# An antibody Fv against an AlpA family phage regulatory protein

## The starting design and its site

The starting design was an antibody Fv of 231 residues, modelled against a helix and the neighbouring loops of an AlpA family phage regulatory protein from Burkholderiales. All structures and effects described here came from comparing computed predictions, and none was measured.

Target sequence: MNIGMKPIYIDLPSVASVTSLSETTIQRLVRESQFPKPRQLSGNRVAWLVREVDEWSEARPISDLPPPMNTGARKKAA

Starting design: VH: EVQLVQSGAEVKKPGSSVKVSCKASGGTFSRLRISWVRQAPGQGLEWMGVIYLYWDDTNYAQKFQGRVTITADESTSTAYMELSSLRSEDTAVYYCARRERRRSHFDYWGQGTLVTVSS VL: NFMLTQPHSVSESPGKTVTISCTRSSGNIGDNVVQWYQQRPGSAPTTVIYENKKRPSGVPDRFSGSIDSSSNSASLTISGLKTEDEADYYCQSFDFSTTLGVFGGGTKLTVL

Computed backbone of the complex, before any changes:
């Protein structure tokens, strides 16, 4: 993501990549007002302000979910 | 020591403007987000807007869009909030509050600035 | 846009436990962090809970926060109530359609 100069806007595939969410999930979160809305750049082109995605990322709660089951030792220790 | 020190109380006429200052000391000013929150007498807290110093950008609540301007002067570590076209409903205590990058909560608040709008 | 709804007031006796609710009108309460602020009369707010359940240094462990996804709410719980806990309490979260913070309406806690 760092290229010596911070991007101002990123497109949907890039948002999905940097957040580790699917494009469908991003679009659903936007509809549910749980993710920043994209900005209209030109014609039908939309993209996200990196600042807004960054701010969203810092407001994620810490997960209470147990560690992934592929860690063997935990799922077998019962 | 981290502090946010605001300018003093103001009395304004309807239709005028007010500019409240918020001087931040301690920490690294350029990494802060400084928000402005107001509280009318006997009422709750109301978010007005924020300046993101790292991003050099602002965001305003829709209610205040067009009337509020938030700026900062990095050389003096001071943020400013200007509210124009004042009405009696704008009588409130105005707070600045800061949060660091990577934090989602306000860790320090200014002491508040009473702005009274009266005929 | 969503609202955070709190009861206008709650009261309880010293030594008892009180819970202040914060209900989100749309979307899921658990999708964004929830903060809680205490405001004593004439003073600026201070943080008592951040990131749903964390306490800043100096906040006693009788203050706790929780999230209930089934009722779409956050709660501030204060056990062992003291008269000094009498204050206004505000929940706060973020509206990422506007990228702005949202405050609840506030709850006046009276310790009888």
């Amino acid at each position: 993501m760092n290229i010596g100069m911070k991007p101002i806007y990123i497109d949907l595939p890039s948002v999905a990549s940097v957040t580790s969410l699917s494009e469908t999930t991003i679009q659903r979160l936007v509809r549910e007002s749980q993710f920043p809305k994209p900005r209209q750049l030109s014609g039908n082109r939309v993209a996200w302000l990196v600042r807004e995605v960054d701010e969203w990322s810092e407001a994620r709660p810490i997960s209470d979910l147990p560690p992934p089951m592929n860690t063997g030792a935990r799922k077998k220790a019962a | 020591e981290v502090q946010l020190v605001q300018s003093g109380a103001e009395v304004k006429k309807p239709g005028s403007s007010v500019k409240v200052s918020c001087k931040a000391s301690g920490g690294t000013f350029s990494r802060l987000r400084i928000s402005w929150v107001r509280q009318a007498p006997g009422q709750g807290l109301e978010w007005m807007g924020v300046i993101y110093l790292y991003w050099d950008d602002t965001n305003y609540a829709q209610k205040f869009q067009g009337r509020v301007t938030i700026t900062a002067d990095e050389s003096t570590s001071t943020a400013y909030m200007e509210l124009s076209s004042l009405r009696s409903e704008d009588t409130a205590v105005y707070y600045c509050a800061r949060r660091e990058r990577r934090r989602s909560h306000f860790d320090y608040w200014g002491q508040g600035t009473l702005v009274t709008v009266s005929s | 846009n969503f609202m955070l709804t709190q009861p206008h007031s709650v009261s309880e006796s010293p030594g008892k436990t009180v819970t202040i609710s914060c209900t989100r009108s749309s979307g899921n309460i658990g999708d964004n962090v929830v903060q809680w602020y205490q405001q004593r009369p004439g003073s600026a707010p201070t943080t008592v809970i951040y990131e749903n359940k964390k306490r800043p240094s100096g906040v006693p462990d009788r203050f706790s926060g929780s999230i209930d996804s089934s009722s779409n709410s956050a709660s501030l719980t204060i056990s062992g109530l003291k008269t000094e806990d009498e204050a206004d309490y505000y929940c706060q979260s973020f509206d990422f359609s506007t990228t702005l913070g949202v405050f609840g309406g506030g709850t006046k806690l009276t310790v009888l």

Residues were numbered sequentially along each chain, and those of the binder are marked VH or VL. The VH domain faced the charged side of the target helix. VH Arg33, Arg99 and Arg101 formed salt bridges within an acidic patch made of target Asp54, Glu55 and Glu58, while CDR-H2 lay against target Lys6, Val50 and Arg51. The VL domain covered the end of the helix around target Ala59 and reached the target loop running from Ser33 to Lys37.

Each step made one substitution in the current lead, the best design up to that point, and was judged against it.

## The target helix and its flanks

With serine in place of VL Asn32, the predicted association with the target seemed to hold. This CDR-L1 asparagine had formed hydrogen bonds to target Gln34 and Arg60. The variant could not be placed reliably, so it was unclear whether the shorter serine kept those bonds. The starting design remained the current lead.

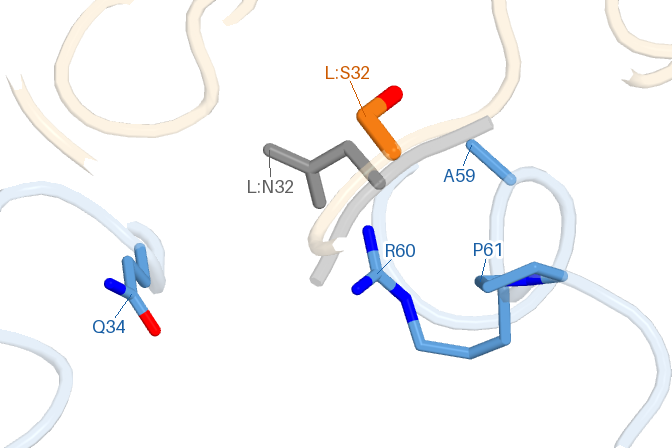
Serine (orange) in place of VL Asn32 (gray), with target Gln34, Ala59, Arg60 and Pro61 in blue. In every panel, a dashed line is a polar contact in that particular model; the text follows the consensus of the predictions, so the two can differ.

When leucine stood in place of VH Arg33, predicted binding went down. From CDR-H1, the arginine had formed salt bridges with target Asp54, Glu55 and Glu58. No trustworthy model of the variant emerged, but a purely aliphatic side chain plausibly suited these carboxylates poorly, since it could offer neither charge nor a hydrogen bond.

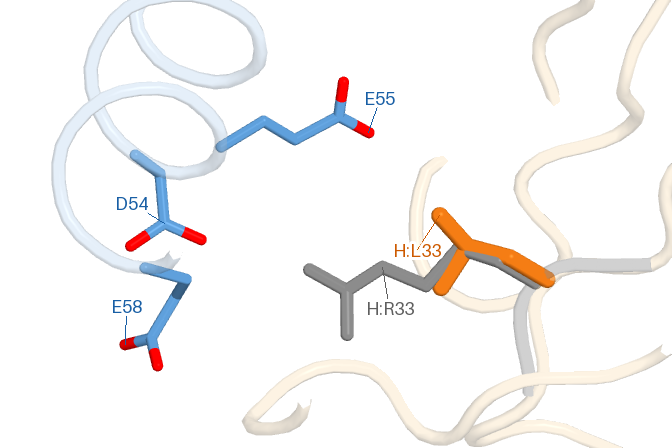
Leucine in place of VH Arg33, with target Asp54, Glu55 and Glu58.

Glutamate in place of VL Phe94, compared with the current lead, produced looser predicted binding. The phenylalanine, in CDR-L3, had rested against target Ala59. The variant's geometry was uncertain, although exchanging a nonpolar contact for a negative charge near target Glu55 was a likely cause of the decline.

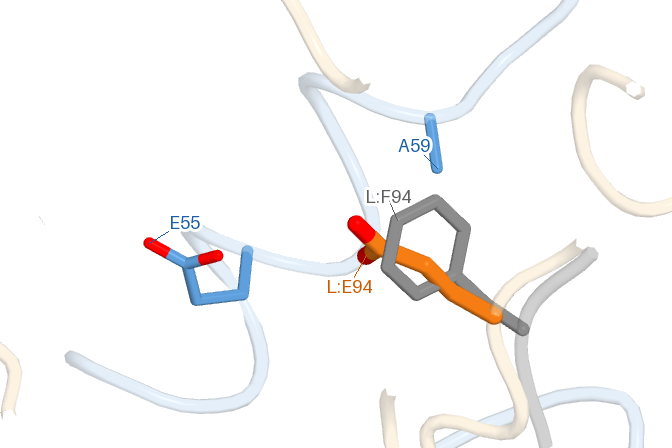
Glutamate in place of VL Phe94, overlaid on the earlier design's pose, with target Glu55 and Ala59.

With tryptophan in place of VH Tyr54, modelled binding held steady. The tyrosine, in CDR-H2, had lain against target Lys6. Either ring could in principle cover a lysine's aliphatic stem, but the model was too uncertain to show this, and tyrosine was retained.

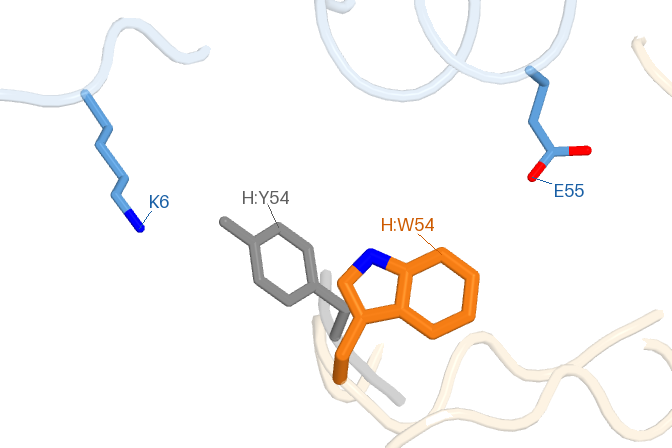
Tryptophan in place of VH Tyr54, with target Lys6 and Glu55.

## CDR-L3 and the VH contacts along the helix

The variant with alanine in place of VL Phe96 was predicted to grip the target more tightly than before. The CDR-L3 phenylalanine had contacted target Phe35, Glu55, Trp56 and Ala59, whereas alanine touched only target Gln34. Around it, VL Thr99 gained packing against target Glu55 and Trp56, and VH Arg33 against target Glu55. In exchange, VH Trp55 and Arg102 lost their packing against target Lys6 and Glu58 respectively, and VL Asn32 lost its hydrogen bond to target Gln34.

The bulky ring, despite its contacts, may have kept neighbouring residues from settling against the helix. The alanine variant became the current lead.

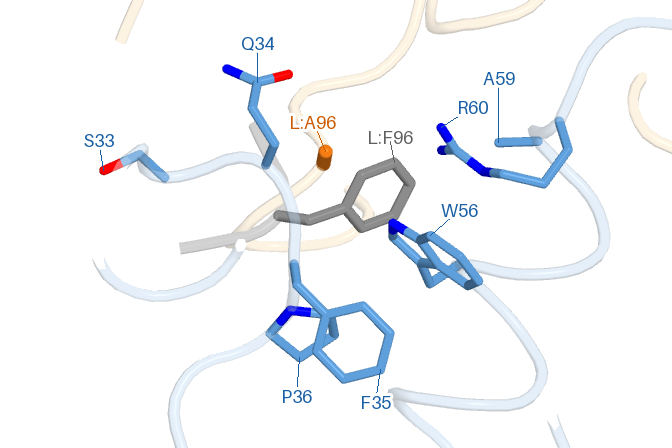
Alanine in place of VL Phe96, with target Gln34, Phe35, Trp56 and Ala59 among the residues drawn.

Tyrosine in place of VH Arg33 left predicted affinity as it was. Tyrosine kept the packing against target Glu55 but gave up the salt bridges to target Glu55 and Glu58. Nearby, VH Trp55 regained contact with target Lys6 and lost its hydrogen bond to target Asp54. A positive charge thus appeared dispensable here, perhaps because a ring with a polar tip could compensate. Arginine stayed in the current lead.

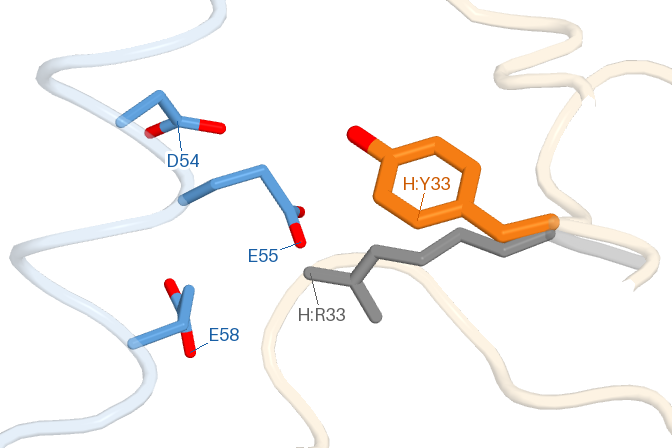
Tyrosine in place of VH Arg33, with target Asp54, Glu55 and Glu58.

With methionine in place of VH Trp55, the modelled association seemed to deteriorate. The CDR-H2 tryptophan had covered target Val50, Arg51 and Asp54 and formed a hydrogen bond to that aspartate, while methionine reached only Arg51. VH Tyr54 lost its hold on target Lys6, VL Thr99 came away from target Trp56, and VH Arg101 now lay near the like charge of target Lys6. A new hydrogen bond from VH Tyr52 to target Glu55 evidently did not make up the difference. The broad, rigid indole probably supported this edge of the interface in a way that a flexible chain could not.

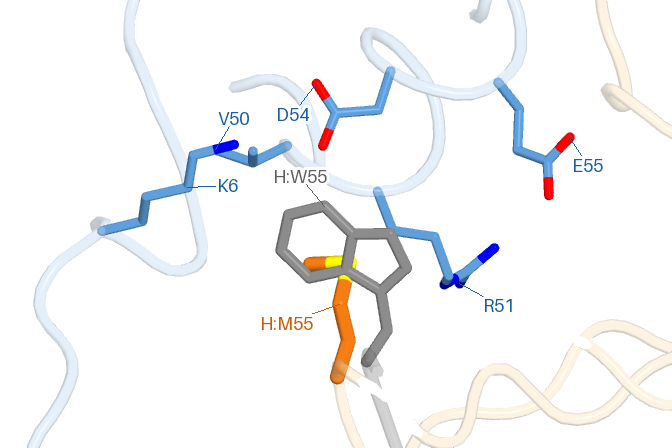
Methionine in place of VH Trp55, with target Lys6, Val50, Arg51, Asp54 and Glu55.

When histidine was put in place of VL Ala96, computed binding fell. Histidine kept the contact with target Gln34 and added a hydrogen bond to it, but VL Ser97 parted from target Ser33 and VL Thr99 from target Glu52. Together with the phenylalanine result, this suggested that a ring at this position made its own contacts at the expense of the rest of CDR-L3.

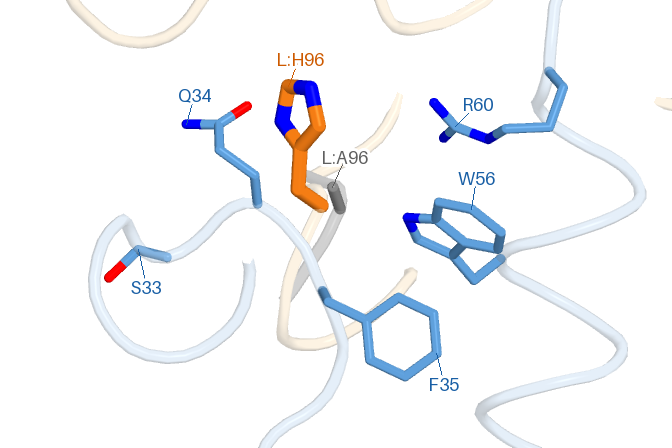
Histidine in place of VL Ala96, with target Ser33, Gln34, Phe35, Trp56 and Arg60.

## CDR-H3 and the acidic patch

Serine in place of VH Arg102, set against the current lead, gave looser predicted binding. The backbone hydrogen bond to target Glu58 survived, but the salt bridges that arginine made in this lead with target Asp54 and Glu58 did not. VH Arg33 also ceased to pack against target Glu55. The loss of a long, charged side chain able to reach the acidic patch was the simplest explanation.

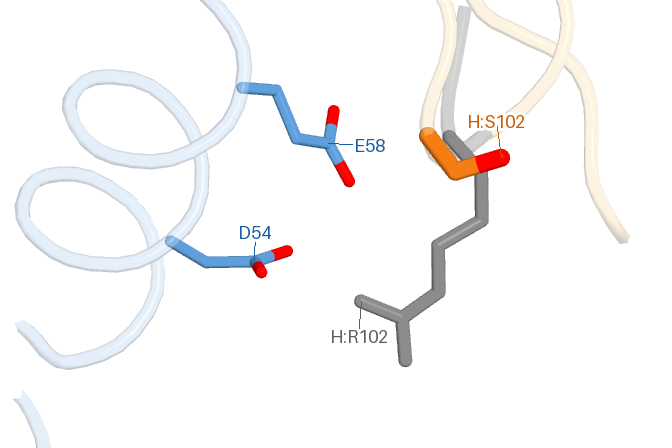
Serine in place of VH Arg102, with target Asp54 and Glu58.

With asparagine in place of VH Arg103, binding was predicted to hold steady. Both residues only grazed target Glu58, so a charge here seemed to add little. The substitution was not carried forward.

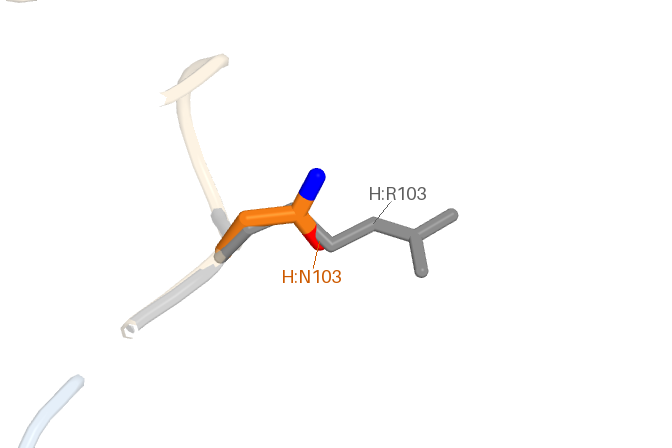
Asparagine in place of VH Arg103, with no target residue near enough to be drawn.

The variant with tyrosine in place of VH Arg99 had a far looser predicted grip than before. The arginine only brushed target Glu55 in the current lead, although the two had formed a salt bridge in the starting design. So light a contact did not explain so large a loss, and the variant had no dependable pose. The arginine may have helped to balance the acidic patch or to shape CDR-H3.

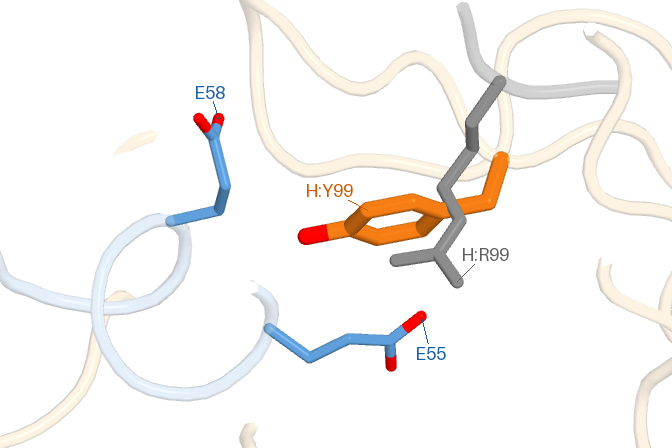
Tyrosine in place of VH Arg99, with target Glu55 and Glu58.

## The rim and centre of the interface

Tyrosine in place of VL Gly27 left the expected affinity unchanged. The CDR-L1 glycine had scarcely reached target Gln34, whereas tyrosine lay against both target Ser33 and Gln34. Added contact at this rim apparently brought no net benefit, and glycine was kept.

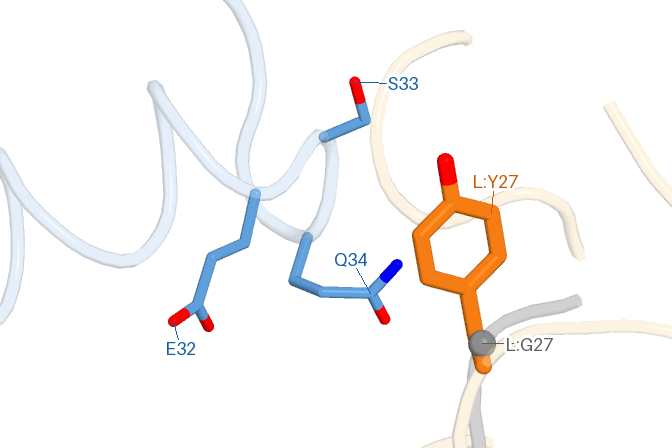
Tyrosine in place of VL Gly27, with target Glu32, Ser33 and Gln34.

With lysine in place of VH Arg33, the predicted association seemed to improve. Like arginine, lysine lay against target Glu55 and formed salt bridges with target Glu55 and Glu58. Elsewhere, VH Trp55 recovered its contact with target Lys6, and VL Thr99 lost its contact with target Trp56. These small changes did not clearly account for the gain, though the compact ammonium group may have fitted between the carboxylates more easily. This variant, which also carried VL Ala96, became the current lead.

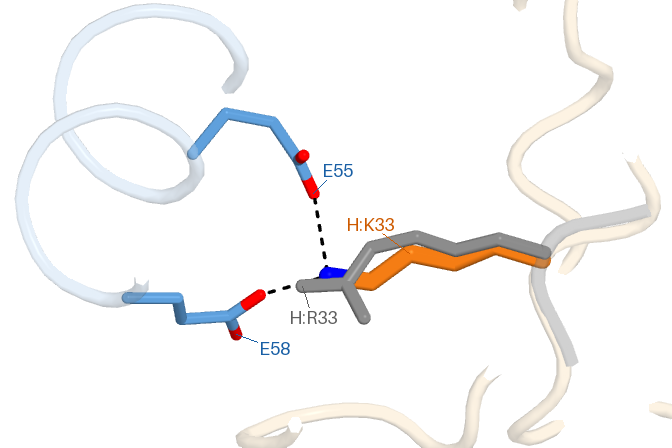
Lysine in place of VH Arg33, with target Glu55 and Glu58.

When tryptophan stood in place of VL Gly101, predicted binding rose greatly. The CDR-L3 glycine had made no consistent contact with the target. Tryptophan settled against target Ala59, and VL Phe94 gained packing against target Glu55. The indole probably filled an empty space beside the small alanine, burying nonpolar surface and bracing the nearby phenylalanine. The substitution was carried into the current lead.

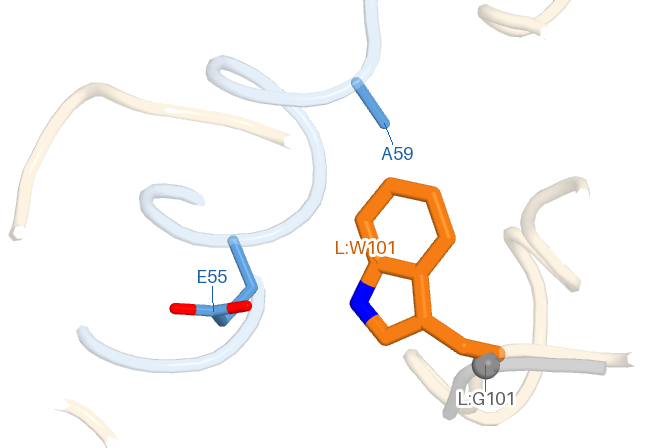
Tryptophan in place of VL Gly101, with target Glu55 and Ala59.

The variant with serine in place of VH Arg101 had a modelled grip no tighter or looser than before. The CDR-H3 arginine had formed a salt bridge with target Asp54, while serine merely skimmed target Glu58. VH Lys33 also lost its packing against target Glu55, and VH Trp55 its hydrogen bond to target Asp54. The contacts did not reveal why these losses were tolerated, and the step left the current lead unchanged.

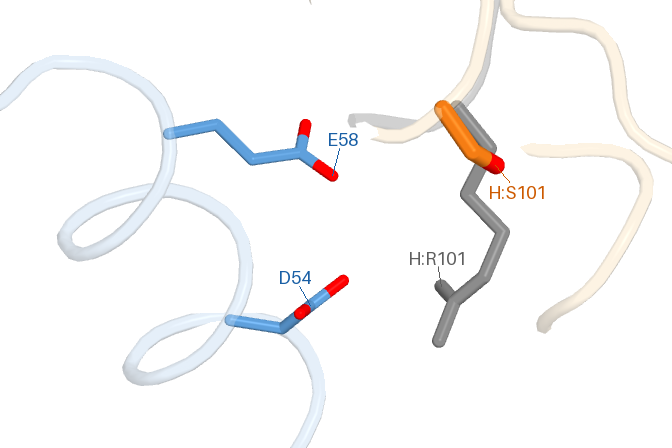
Serine in place of VH Arg101, with target Asp54 and Glu58.

## The interface as a whole

The best design of the series carried lysine in place of VH Arg33, alanine in place of VL Phe96 and tryptophan in place of VL Gly101. It was predicted to bind far better than the starting design, and its interface was modelled with confidence.

Final design: VH: EVQLVQSGAEVKKPGSSVKVSCKASGGTFSRLKISWVRQAPGQGLEWMGVIYLYWDDTNYAQKFQGRVTITADESTSTAYMELSSLRSEDTAVYYCARRERRRSHFDYWGQGTLVTVSS VL: NFMLTQPHSVSESPGKTVTISCTRSSGNIGDNVVQWYQQRPGSAPTTVIYENKKRPSGVPDRFSGSIDSSSNSASLTISGLKTEDEADYYCQSFDASTTLWVFGGGTKLTVL

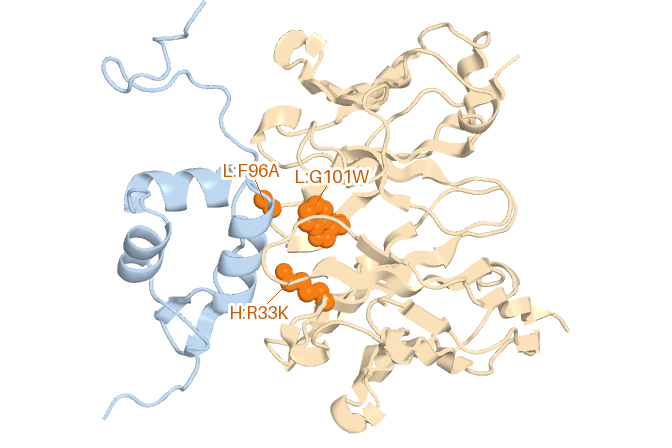
The whole final complex, with the target in pale blue, the binder in pale orange and the side chains that differ from the start as orange spheres.

Against the acidic patch of target Asp54, Glu55 and Glu58, the predictions favored positive charge at particular positions: arginine at VH 99 and 102, and lysine at VH 33, where arginine and tyrosine were lesser alternatives. The arginines at VH 101 and 103 could each be exchanged for a small polar residue without evident cost. Beside the patch, tryptophan was preferred at VH 55, spanning target Val50, Arg51 and Asp54.

At the end of the helix, the predictions favored aromatic side chains at VL 94 and 101 against target Ala59, together with a small one at VL 96 beside target Gln34. They argued against a ring at VL 96, an acid at VL 94, leucine at VH 33, methionine at VH 55, serine at VH 102 and, most strongly, tyrosine at VH 99. Added bulk improved predicted binding where it appeared to fill a gap against the helix, and made no clear difference at the rim.